Substitutions in an antibody Fv modelled against the anaerobic benzoate catabolism transcriptional regulator

Target, the anaerobic benzoate catabolism transcriptional regulator or a domain of it: MSPESRRSNFKKLRKQLNVSQRKVSIDLGVSENHIRNIESGRGNPDIKLLFKMAMYYRKTAEELFPDLVEEAMSQTKLKIG

Starting Fv: VH: QVQLQESGPGLVKPSETLSLTCTVSGFSLSGSLWHWVRQAPGKGLEWLGVILSSGLALYNTPFTSRLTISVDTSKNQFSLKLSSVTAADTAVYYCARTRSLTDFHWGQGTLVTVSS VL: EIVLTQSPDFQSVTPKEKVTITCRASQSVLELLHWYQQKPDQSPKLLIKHATELQSGIPSRFSGSGSGTDFTLTINSLEAEDAATYYCQQLFDLPLTFGQGTKLEIK

Predicted complex (target, then binder):
């Protein structure tokens, strides 16, 4: 297991906003299961949800998802847009 | 303090490709979202798209077939190419940065006129 | 796509009066809404972030209120330098969108 989470500490971020996983799921328009999986590293946001979560938590994509940004940087030949 | 500077031709002929570069100083491209926004003369602001330093980009729907945003991390630059331009693409083009606070740090803007 | 509708489109105002500009979103954007001031030949300048947070260096006569779909920018005691066009911007959903603008002029 990685010494740190693949993802940011979403529990701390939710406490700062005073929201539950359920509230986050309602606000972002996705299932609570999807939010739970994303936070634990068992699931990944699509690019739109990635940006929405960055705006929602007022954090950069790199801060929230260092694993996904690092993976994208290591595959510099790939274009998604 | 981050500084953003747009550069490129101020005049582009119809049907050709509009090409602009934003040069970033004071900060690396990593850790931020890099945007292009435009404003036609006398009109409102229109968001074109966003890119990460990784090359991962998202475009506003009307532009998905004509717009490419790219990065050159070795030069600390990101760029816009808009193909098949018409007079409707005449605008001031701004590059912009957002980070953890989601506020835009705007470049100076550069007017691009599409005319024969 | 989330449409932001500002009101009024244009207003001519006497100095020292209170000015209110509204922004209505076509769906809730929570508090993820910014206000900008733009003067001719300049880039937009952030005034209020996240509906209510005054940006550093902006005079305290500017304030923002609202959440969800209805937002207000208030200028208490208008000054001549406040003549400009004002825009709201939502940062809740992609594509990012702006209001159509409100132009303020000084009588």
């Amino acid at each position: 297991m990685s010494p740190e989470s693949r993802r940011s500490n979403f529990k701390k971020l939710r406490k700062q906003l005073n929201v539950s996983q359920r509230k986050v799921s309602i606000d972002l328009g996705v299932s609570e299961n999807h939010i739970r999986n994303i936070e634990s590293g068992r699931g990944n946001p699509d690019i739109k949800l990635l940006f929405k979560m960055a705006m929602y938590y007022r954090k950069t994509a790199e801060e929230l998802f260092p694993d996904l940004v690092e993976e994208a940087m290591s595959q510099t030949k790939l274009k998604i847009g | 303090q981050v500084q953003l500077q747009e550069s490129g031709p101020g005049l582009v002929k119809p049907s050709e490709t509009l090409s602009l570069t934003c040069t970033v100083s004071g900060f690396s491209l990593s850790g931020s979202l890099w945007h292009w926004v435009r404003q036609a003369p006398g009109k409102g602001l229109e968001w074109l798209g966003v890119i990460l330093s990784s090359g991962l980009a998202l475009y506003n729907t009307p532009f998905t077939s004509r717009l490419t945003i790219s990065v050159d991390t070795s030069k600390n630059q990101f760029s816009l190419k808009l193909s098949s331009v018409t007079a409707a693409d005449t605008a001031v083009y701004y590059c912009a940065r957002t980070r953890s606070l989601t506020d835009f740090h705007w470049g100076q803007g550069t007017l691009v006129t599409v005319s024969s | 796509e989330i449409v932001l509708t500002q009101s009024p489109d244009f207003q001519s105002v006497t100095p020292k009066e209170k000015v209110t500009i509204t922004c209505r979103a076509s769906q809730s954007v929570l508090e993820l809404l910014h206000w900008y001031q733009q003067k001719p030949d300049q880039s937009p300048k952030l005034l209020i972030k996240h509906a209510t947070e005054l940006q550093s260096g902006i005079p305290s006569r500017f304030s923002g209120s609202g959440s969800g779909t209805d937002f207000t920018l208030t200028i208490n005691s208008l000054e001549a330098e406040d003549a400009a066009t004002y825009y709201c911007q939502q940062l809740f959903d992609l594509p990012l969108t702006f209001g159509q603008g409100t132009k303020l002029e000084i009588k």

The site is mostly helical. Its hydrophobic centre, around Ile47, Phe51 and Met55, is bordered by Lys48 and Lys52 and by a loop carrying Arg58, Lys59 and Thr60. Binder residues are labelled HC (heavy chain) or LC (light chain) and numbered sequentially along each chain, while target residues have no label. All structures and binding effects described here are computed, and none has been measured.

The first design carries HC L33F, at a CDR-H1 leucine that rests against Phe51. Predicted binding is greatly improved. The phenylalanine reaches Leu50 and Ala54 as well as Phe51, probably because its ring covers this hydrophobic surface more fully. The pose shifts, bringing HC Leu52 onto Ile47 and LC Leu32 onto Met55, while the HC Gly31 backbone loses a hydrogen bond to Glu62. This becomes the working design, the basis for further substitutions and comparisons.

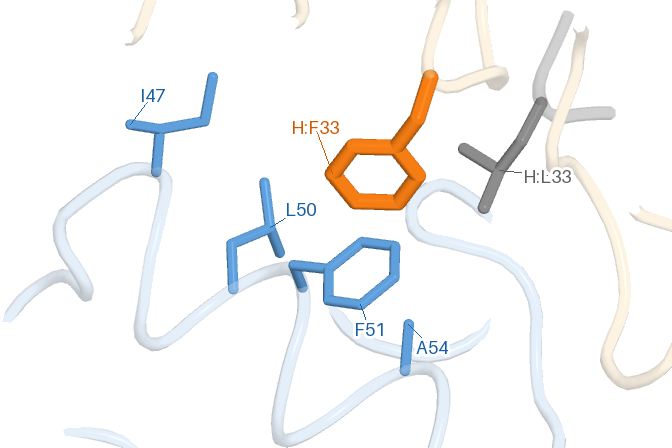
HC L33F beside Ile47, Leu50, Phe51 and Ala54, with the old side chain gray, the new one orange and target residues blue. These views use one predicted model apiece and draw its polar contacts as dashes; only those that persist from model to model count as bonds in the text.

HC L29I+F33L+L56I changes a leucine with no lasting target contact, the ring on Leu50, Phe51 and Ala54, and a CDR-H2 leucine on Ile47. The modelled interface deteriorates sharply. In a shifted pose HC Ile56 adds Phe51 and Ala72, but HC Leu33 holds only Phe51, and LC Leu32 and LC Leu91 leave Met55. Given the first result, losing the ring is the likeliest cause.

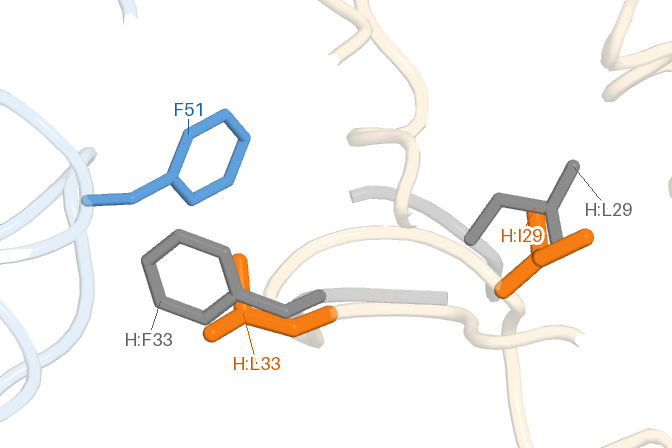
HC F33L+L29I with Phe51, the earlier binder superimposed on the new pose.

HC F33L + LC D93G removes the same ring along with a CDR-L3 aspartate that forms salt bridges to Lys48 and Lys52. Predicted binding is strongly reduced. The complex is too uncertain for its contacts to be read, although the combined loss of aromatic packing and charge pairing is a plausible explanation.

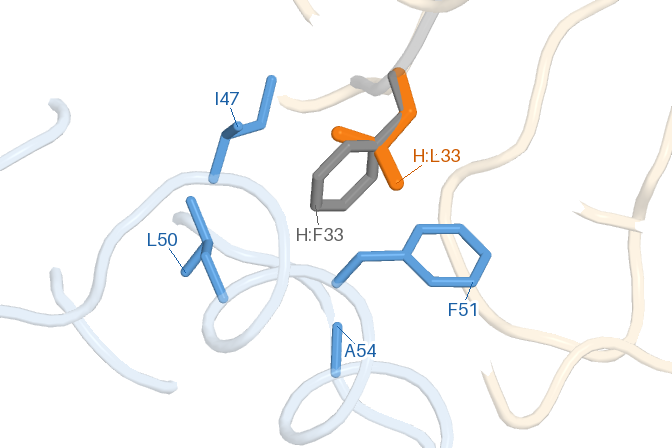
HC F33L with Ile47, Leu50, Phe51 and Ala54, the variant superimposed on the earlier pose.

In HC V50Y + LC D93N, the residues replaced are a CDR-H2 valine that grazes Ile47 and the aspartate paired with both lysines. The result is a large reduction in predicted binding, with no reliable placement of the Fv. Tyrosine may be too bulky for the valine's space, and asparagine lacks the charge, but this design cannot separate the two effects.

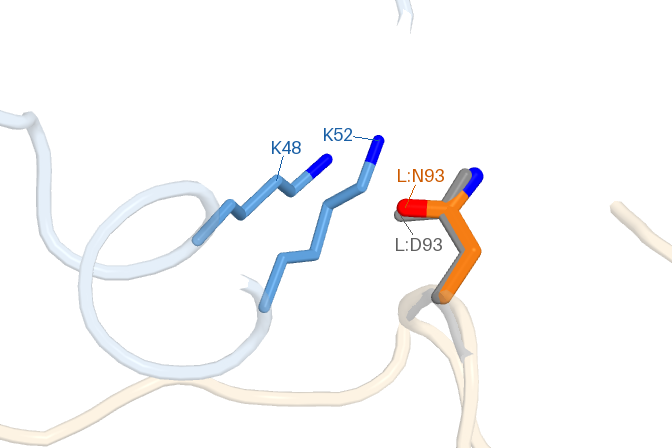
LC D93N with Lys48 and Lys52.

HC F33A+L58D + LC D93N alters the ring on Leu50, Phe51 and Ala54, a CDR-H2 leucine on Ile47, and the lysine-bound aspartate. The modelled interface is much poorer. HC Ala33 no longer holds the target, and the LC Leu94 backbone loses its hydrogen bond to Lys48. HC Asp58 forms a salt bridge with Lys48 and LC Asn93 hydrogen-bonds to Lys52, but these polar contacts apparently cannot replace what is lost.

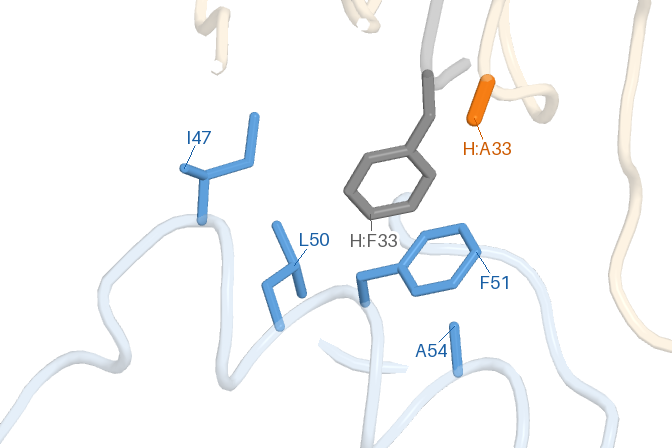
HC F33A with Ile47, Leu50, Phe51 and Ala54.

In CDR-H3, HC T98L+R99Y replaces a threonine lying against Met55 and an arginine against Thr60. Predicted binding is essentially unchanged, and the pair is not retained. HC Leu98 contacts both Phe51 and Met55, whereas HC Tyr99 only brushes Thr60. Either both effects are small or a gain at one position offsets a cost at the other.

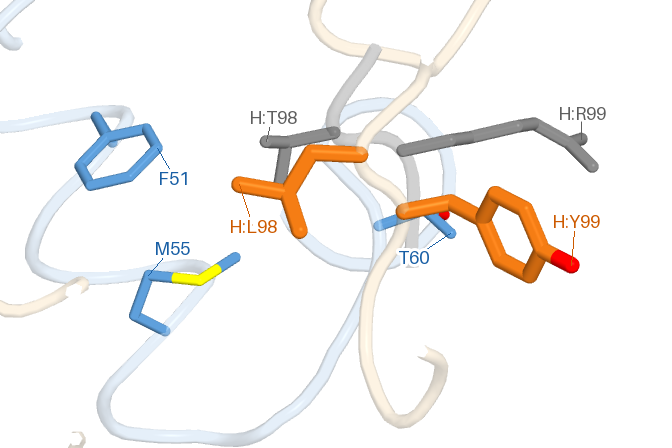
HC T98L+R99Y with Phe51, Met55 and Thr60.

HC H35V + LC H50D exchanges two histidines, the first at the fringe of Phe51 and the second, in CDR-L2, against Arg58. Predicted binding is reduced. LC Asp50 makes a salt bridge to Arg58, but HC Val35 has no stable target contact, and in the altered pose HC Phe33 leaves Leu50 and LC Leu30 leaves Asp27. The rearrangement may cost more than the new charge pair supplies.

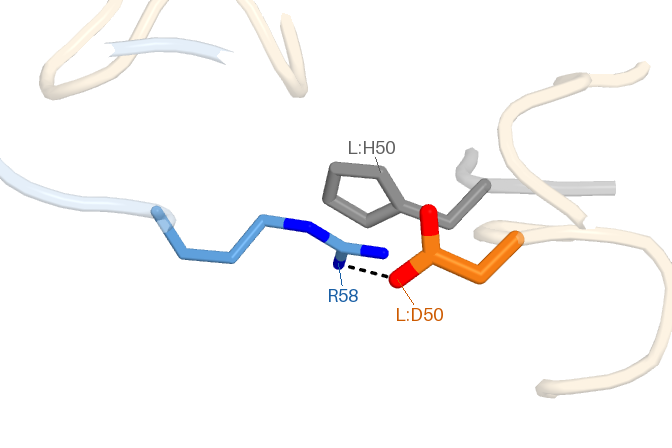
LC H50D with Arg58.

HC L52T + LC L32S puts small polar residues in place of a CDR-H2 leucine on Ile47 and a CDR-L1 leucine on Met55. The modelled interface deteriorates markedly. The Fv shifts, with HC Thr52 meeting Phe51 and LC Ser32 disengaged. LC Asp93 loses its bridge to Lys48, and light-chain packing against Tyr56 and Lys52 is eroded. One or both leucines probably help seat the binder.

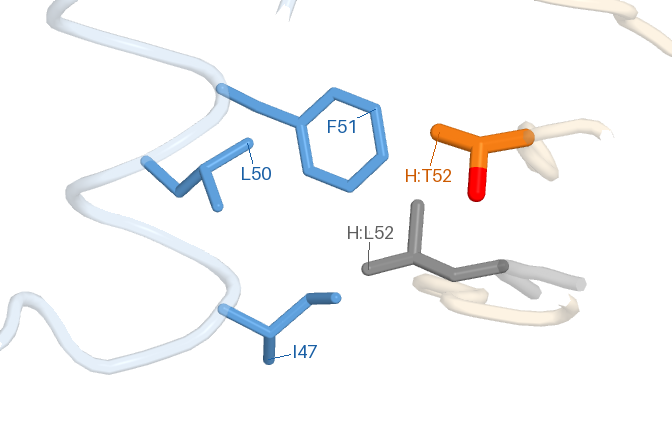
HC L52T with Ile47, Leu50 and Phe51.

HC G31R+R99S + LC D93N involves a CDR-H1 glycine skimming Thr60 and Ala61, the arginine on Thr60, and the aspartate bridging Lys48 and Lys52. There is little change in predicted binding, and the working design stands. HC Arg31 lies against Glu62, HC Ser99 grazes Met55, and LC Asn93 stays on Lys52 without either salt bridge. Asparagine is therefore tolerated here, suggesting that the accompanying substitutions drive the earlier large losses with LC D93N.

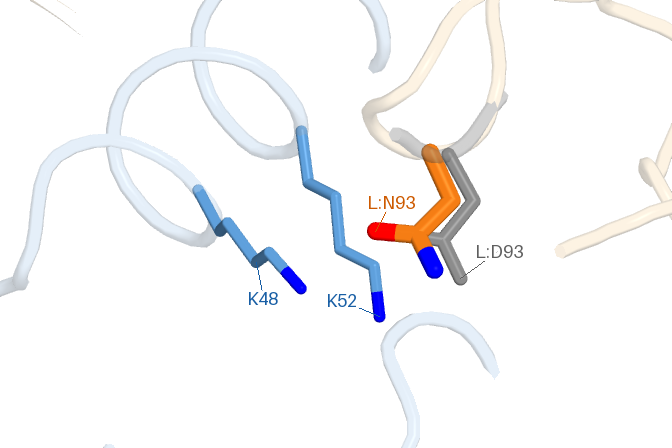
LC D93N with Lys48 and Lys52.

HC S32A+L101N changes a CDR-H1 serine with no persistent target contact and a CDR-H3 leucine against Met55 and Arg58. Predicted binding is improved, and both substitutions join the working design. HC Ala32 remains off the target, HC Asn101 only brushes Arg58, and HC Thr102 now meets Met55. These contacts do not clearly explain the gain, which may reflect loop conformation and cannot be assigned to either substitution.

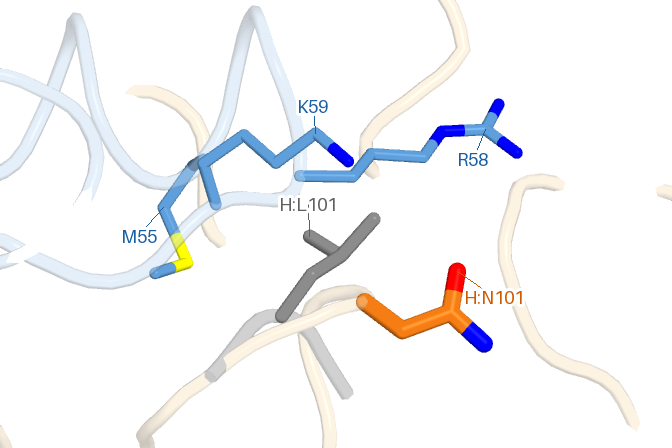
HC L101N with Met55, Arg58 and Lys59.

HC S100A removes the hydroxyl from a CDR-H3 serine resting on Lys59. The modelled interface is about as good as before, and serine is kept. Alanine makes the same contact, so the hydroxyl appears to contribute little in this setting.

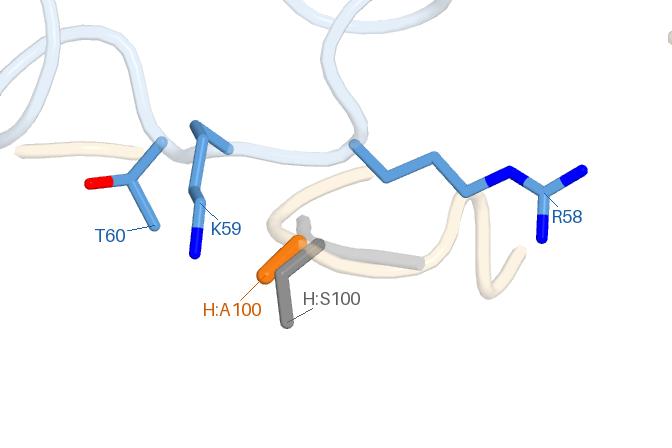
HC S100A with Arg58, Lys59 and Thr60.

HC R99N shortens and neutralizes the arginine that contacts Thr60. Predicted binding holds roughly level, and the substitution is not adopted. The asparagine gives up Thr60 and only grazes Met55. Together with the tyrosine and serine variants, this suggests a permissive position.

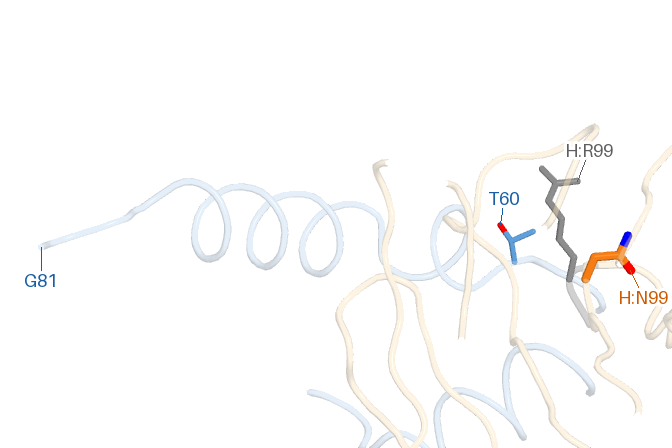
HC R99N with Thr60 and Gly81.

HC A57T+T98L+T102G replaces a CDR-H2 alanine at the edge of Ile47, a threonine now only lightly touching Phe51 and Met55, and a threonine against Met55. The modelled interface improves, making this the working design. HC Leu98 packs against Phe51 and Met55, while HC Thr57 and HC Gly102 make only marginal contact. HC Gly31 regains its hydrogen bond to Glu62, HC Leu56 reaches Ala72 and HC Ser100 reaches Ala54, although HC Leu52, HC Arg99 and LC Leu32 lose packing. Better filling of the hydrophobic centre is a plausible reason, but HC T98L gives no net gain alongside HC R99Y, so its context may matter.

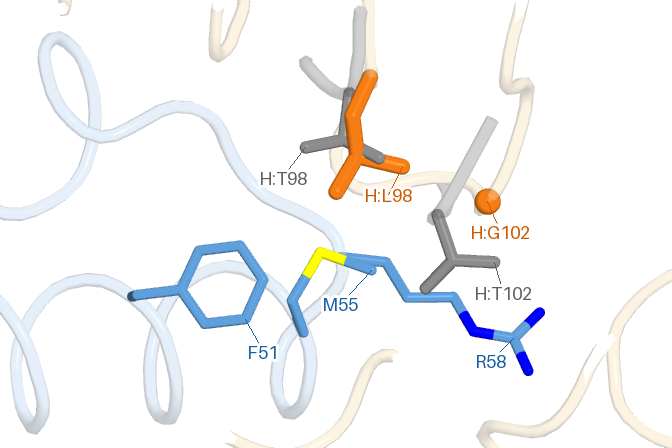
HC T98L+T102G with Phe51, Met55 and Arg58.

LC E31D+L32V shortens two CDR-L1 residues, a glutamate salt-bridged to Arg58 and a leucine now just grazing Met55. Predicted binding is effectively unchanged, and neither is carried forward. LC Asp31 scarcely reaches Arg58, LC His50 loses its hydrogen bond to that arginine, and LC Val32 remains marginal. The polar contacts with Arg58 thus seem to carry little weight, though new packing of HC Ser100 against Met55 may compensate.

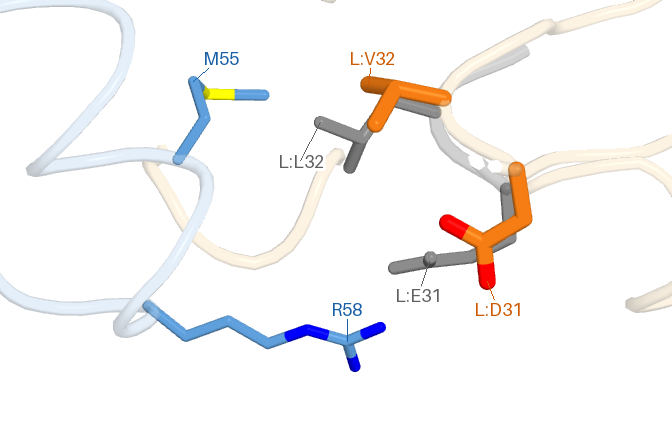
LC E31D+L32V with Met55 and Arg58.

LC E53Q neutralizes a CDR-L2 glutamate that lies at the fringe of Arg58 in the working design. It makes no appreciable difference to predicted binding and is not retained. The glutamine has no lasting target contact, consistent with a peripheral position.

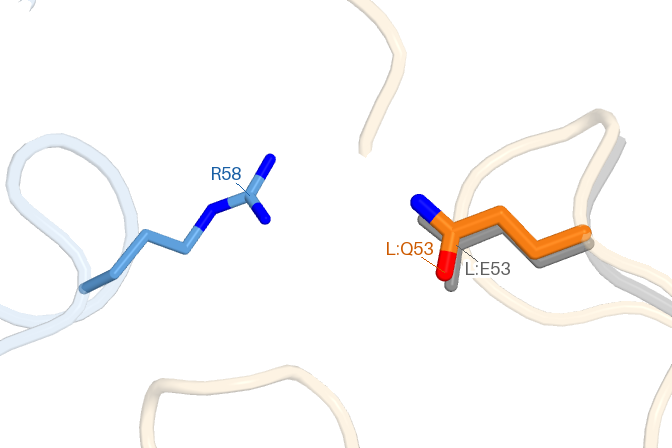
LC E53Q with Arg58.

HC L52I + LC D93R changes a leucine loosely touching Ile47, Leu50 and Ala61, and the aspartate paired with Lys48 and Lys52. The modelled interface deteriorates. HC Ile52 just reaches Leu50, while LC Arg93 brings a positive charge close to Lys52, and LC Leu94 loses both its hydrogen bond and its packing with Lys48. Charge repulsion is the likely cause, although the isoleucine may contribute.

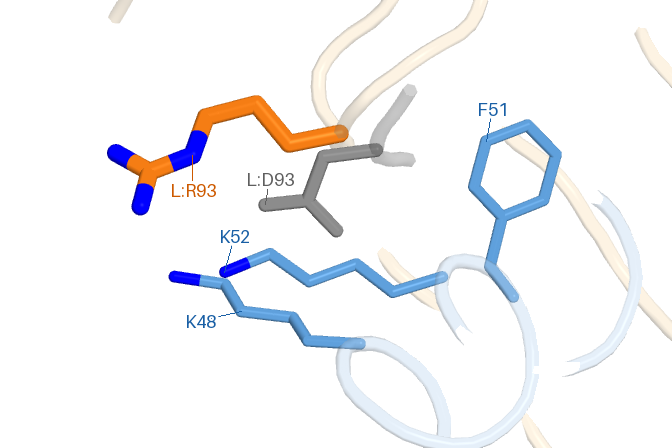
LC D93R with Lys48, Phe51 and Lys52.

HC L98I swaps the leucine spanning Phe51 and Met55 for its isomer. Predicted binding is reduced. Isoleucine keeps Met55 but loses Phe51, and HC Leu56 leaves Ala72. Added packing elsewhere, on Met55 and Ile47, does not make up the difference. Shape probably matters here, since isoleucine branches nearer the backbone, as does the original threonine, and neither engages Phe51 firmly.

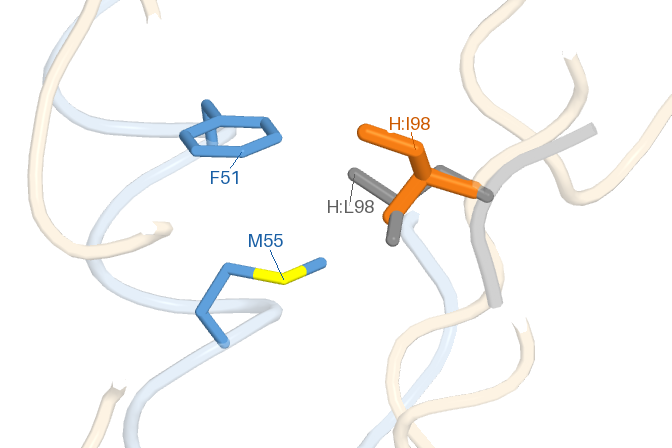
HC L98I with Phe51 and Met55.

The best design overall carries HC S32A+L33F+A57T+T98L+L101N+T102G with the light chain unaltered. Its predicted binding is greatly improved over the start, and its interface is modelled with confidence.

Final Fv: VH: QVQLQESGPGLVKPSETLSLTCTVSGFSLSGAFWHWVRQAPGKGLEWLGVILSSGLTLYNTPFTSRLTISVDTSKNQFSLKLSSVTAADTAVYYCARLRSNGDFHWGQGTLVTVSS VL: EIVLTQSPDFQSVTPKEKVTITCRASQSVLELLHWYQQKPDQSPKLLIKHATELQSGIPSRFSGSGSGTDFTLTINSLEAEDAATYYCQQLFDLPLTFGQGTKLEIK

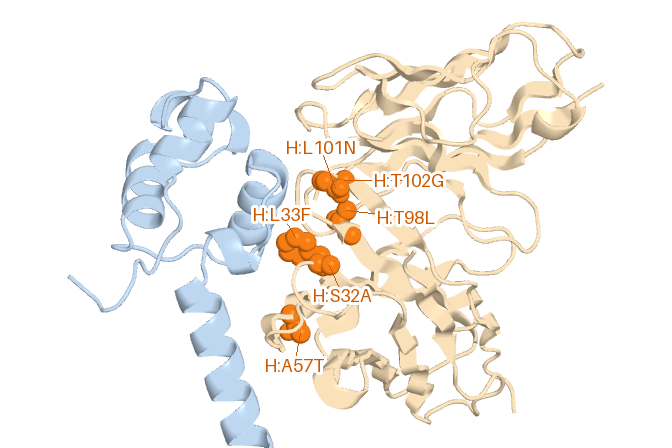
The final complex, with the target pale blue, the binder pale orange and side chains that differ from the start as orange spheres.

The predictions favor a binder that closely covers the hydrophobic surface around Phe51 and Met55. The clearest preferences are phenylalanine at HC 33, spanning Leu50, Phe51 and Ala54, and leucine rather than isoleucine at HC 98. Hydrophobic residues surround these, with HC Leu58 on Ile47, LC Leu91 on Met55, and LC Leu94 and LC Leu96 on Phe51. At the positively charged rim, aspartate at LC 93 complements Lys48 and Lys52, though asparagine can be tolerated. HC 99, HC 100, LC 31 and LC 53 accept the replacements tried with little predicted effect. The models argue against smaller side chains at HC 33 and, less certainly because the evidence comes from combined substitutions, against positive charge at LC 93, bulk at HC 50, small polar residues at HC 52 and LC 32, and joint replacement of HC His35 and LC His50. A new salt bridge at the rim is not expected to rescue a design whose central packing is disturbed.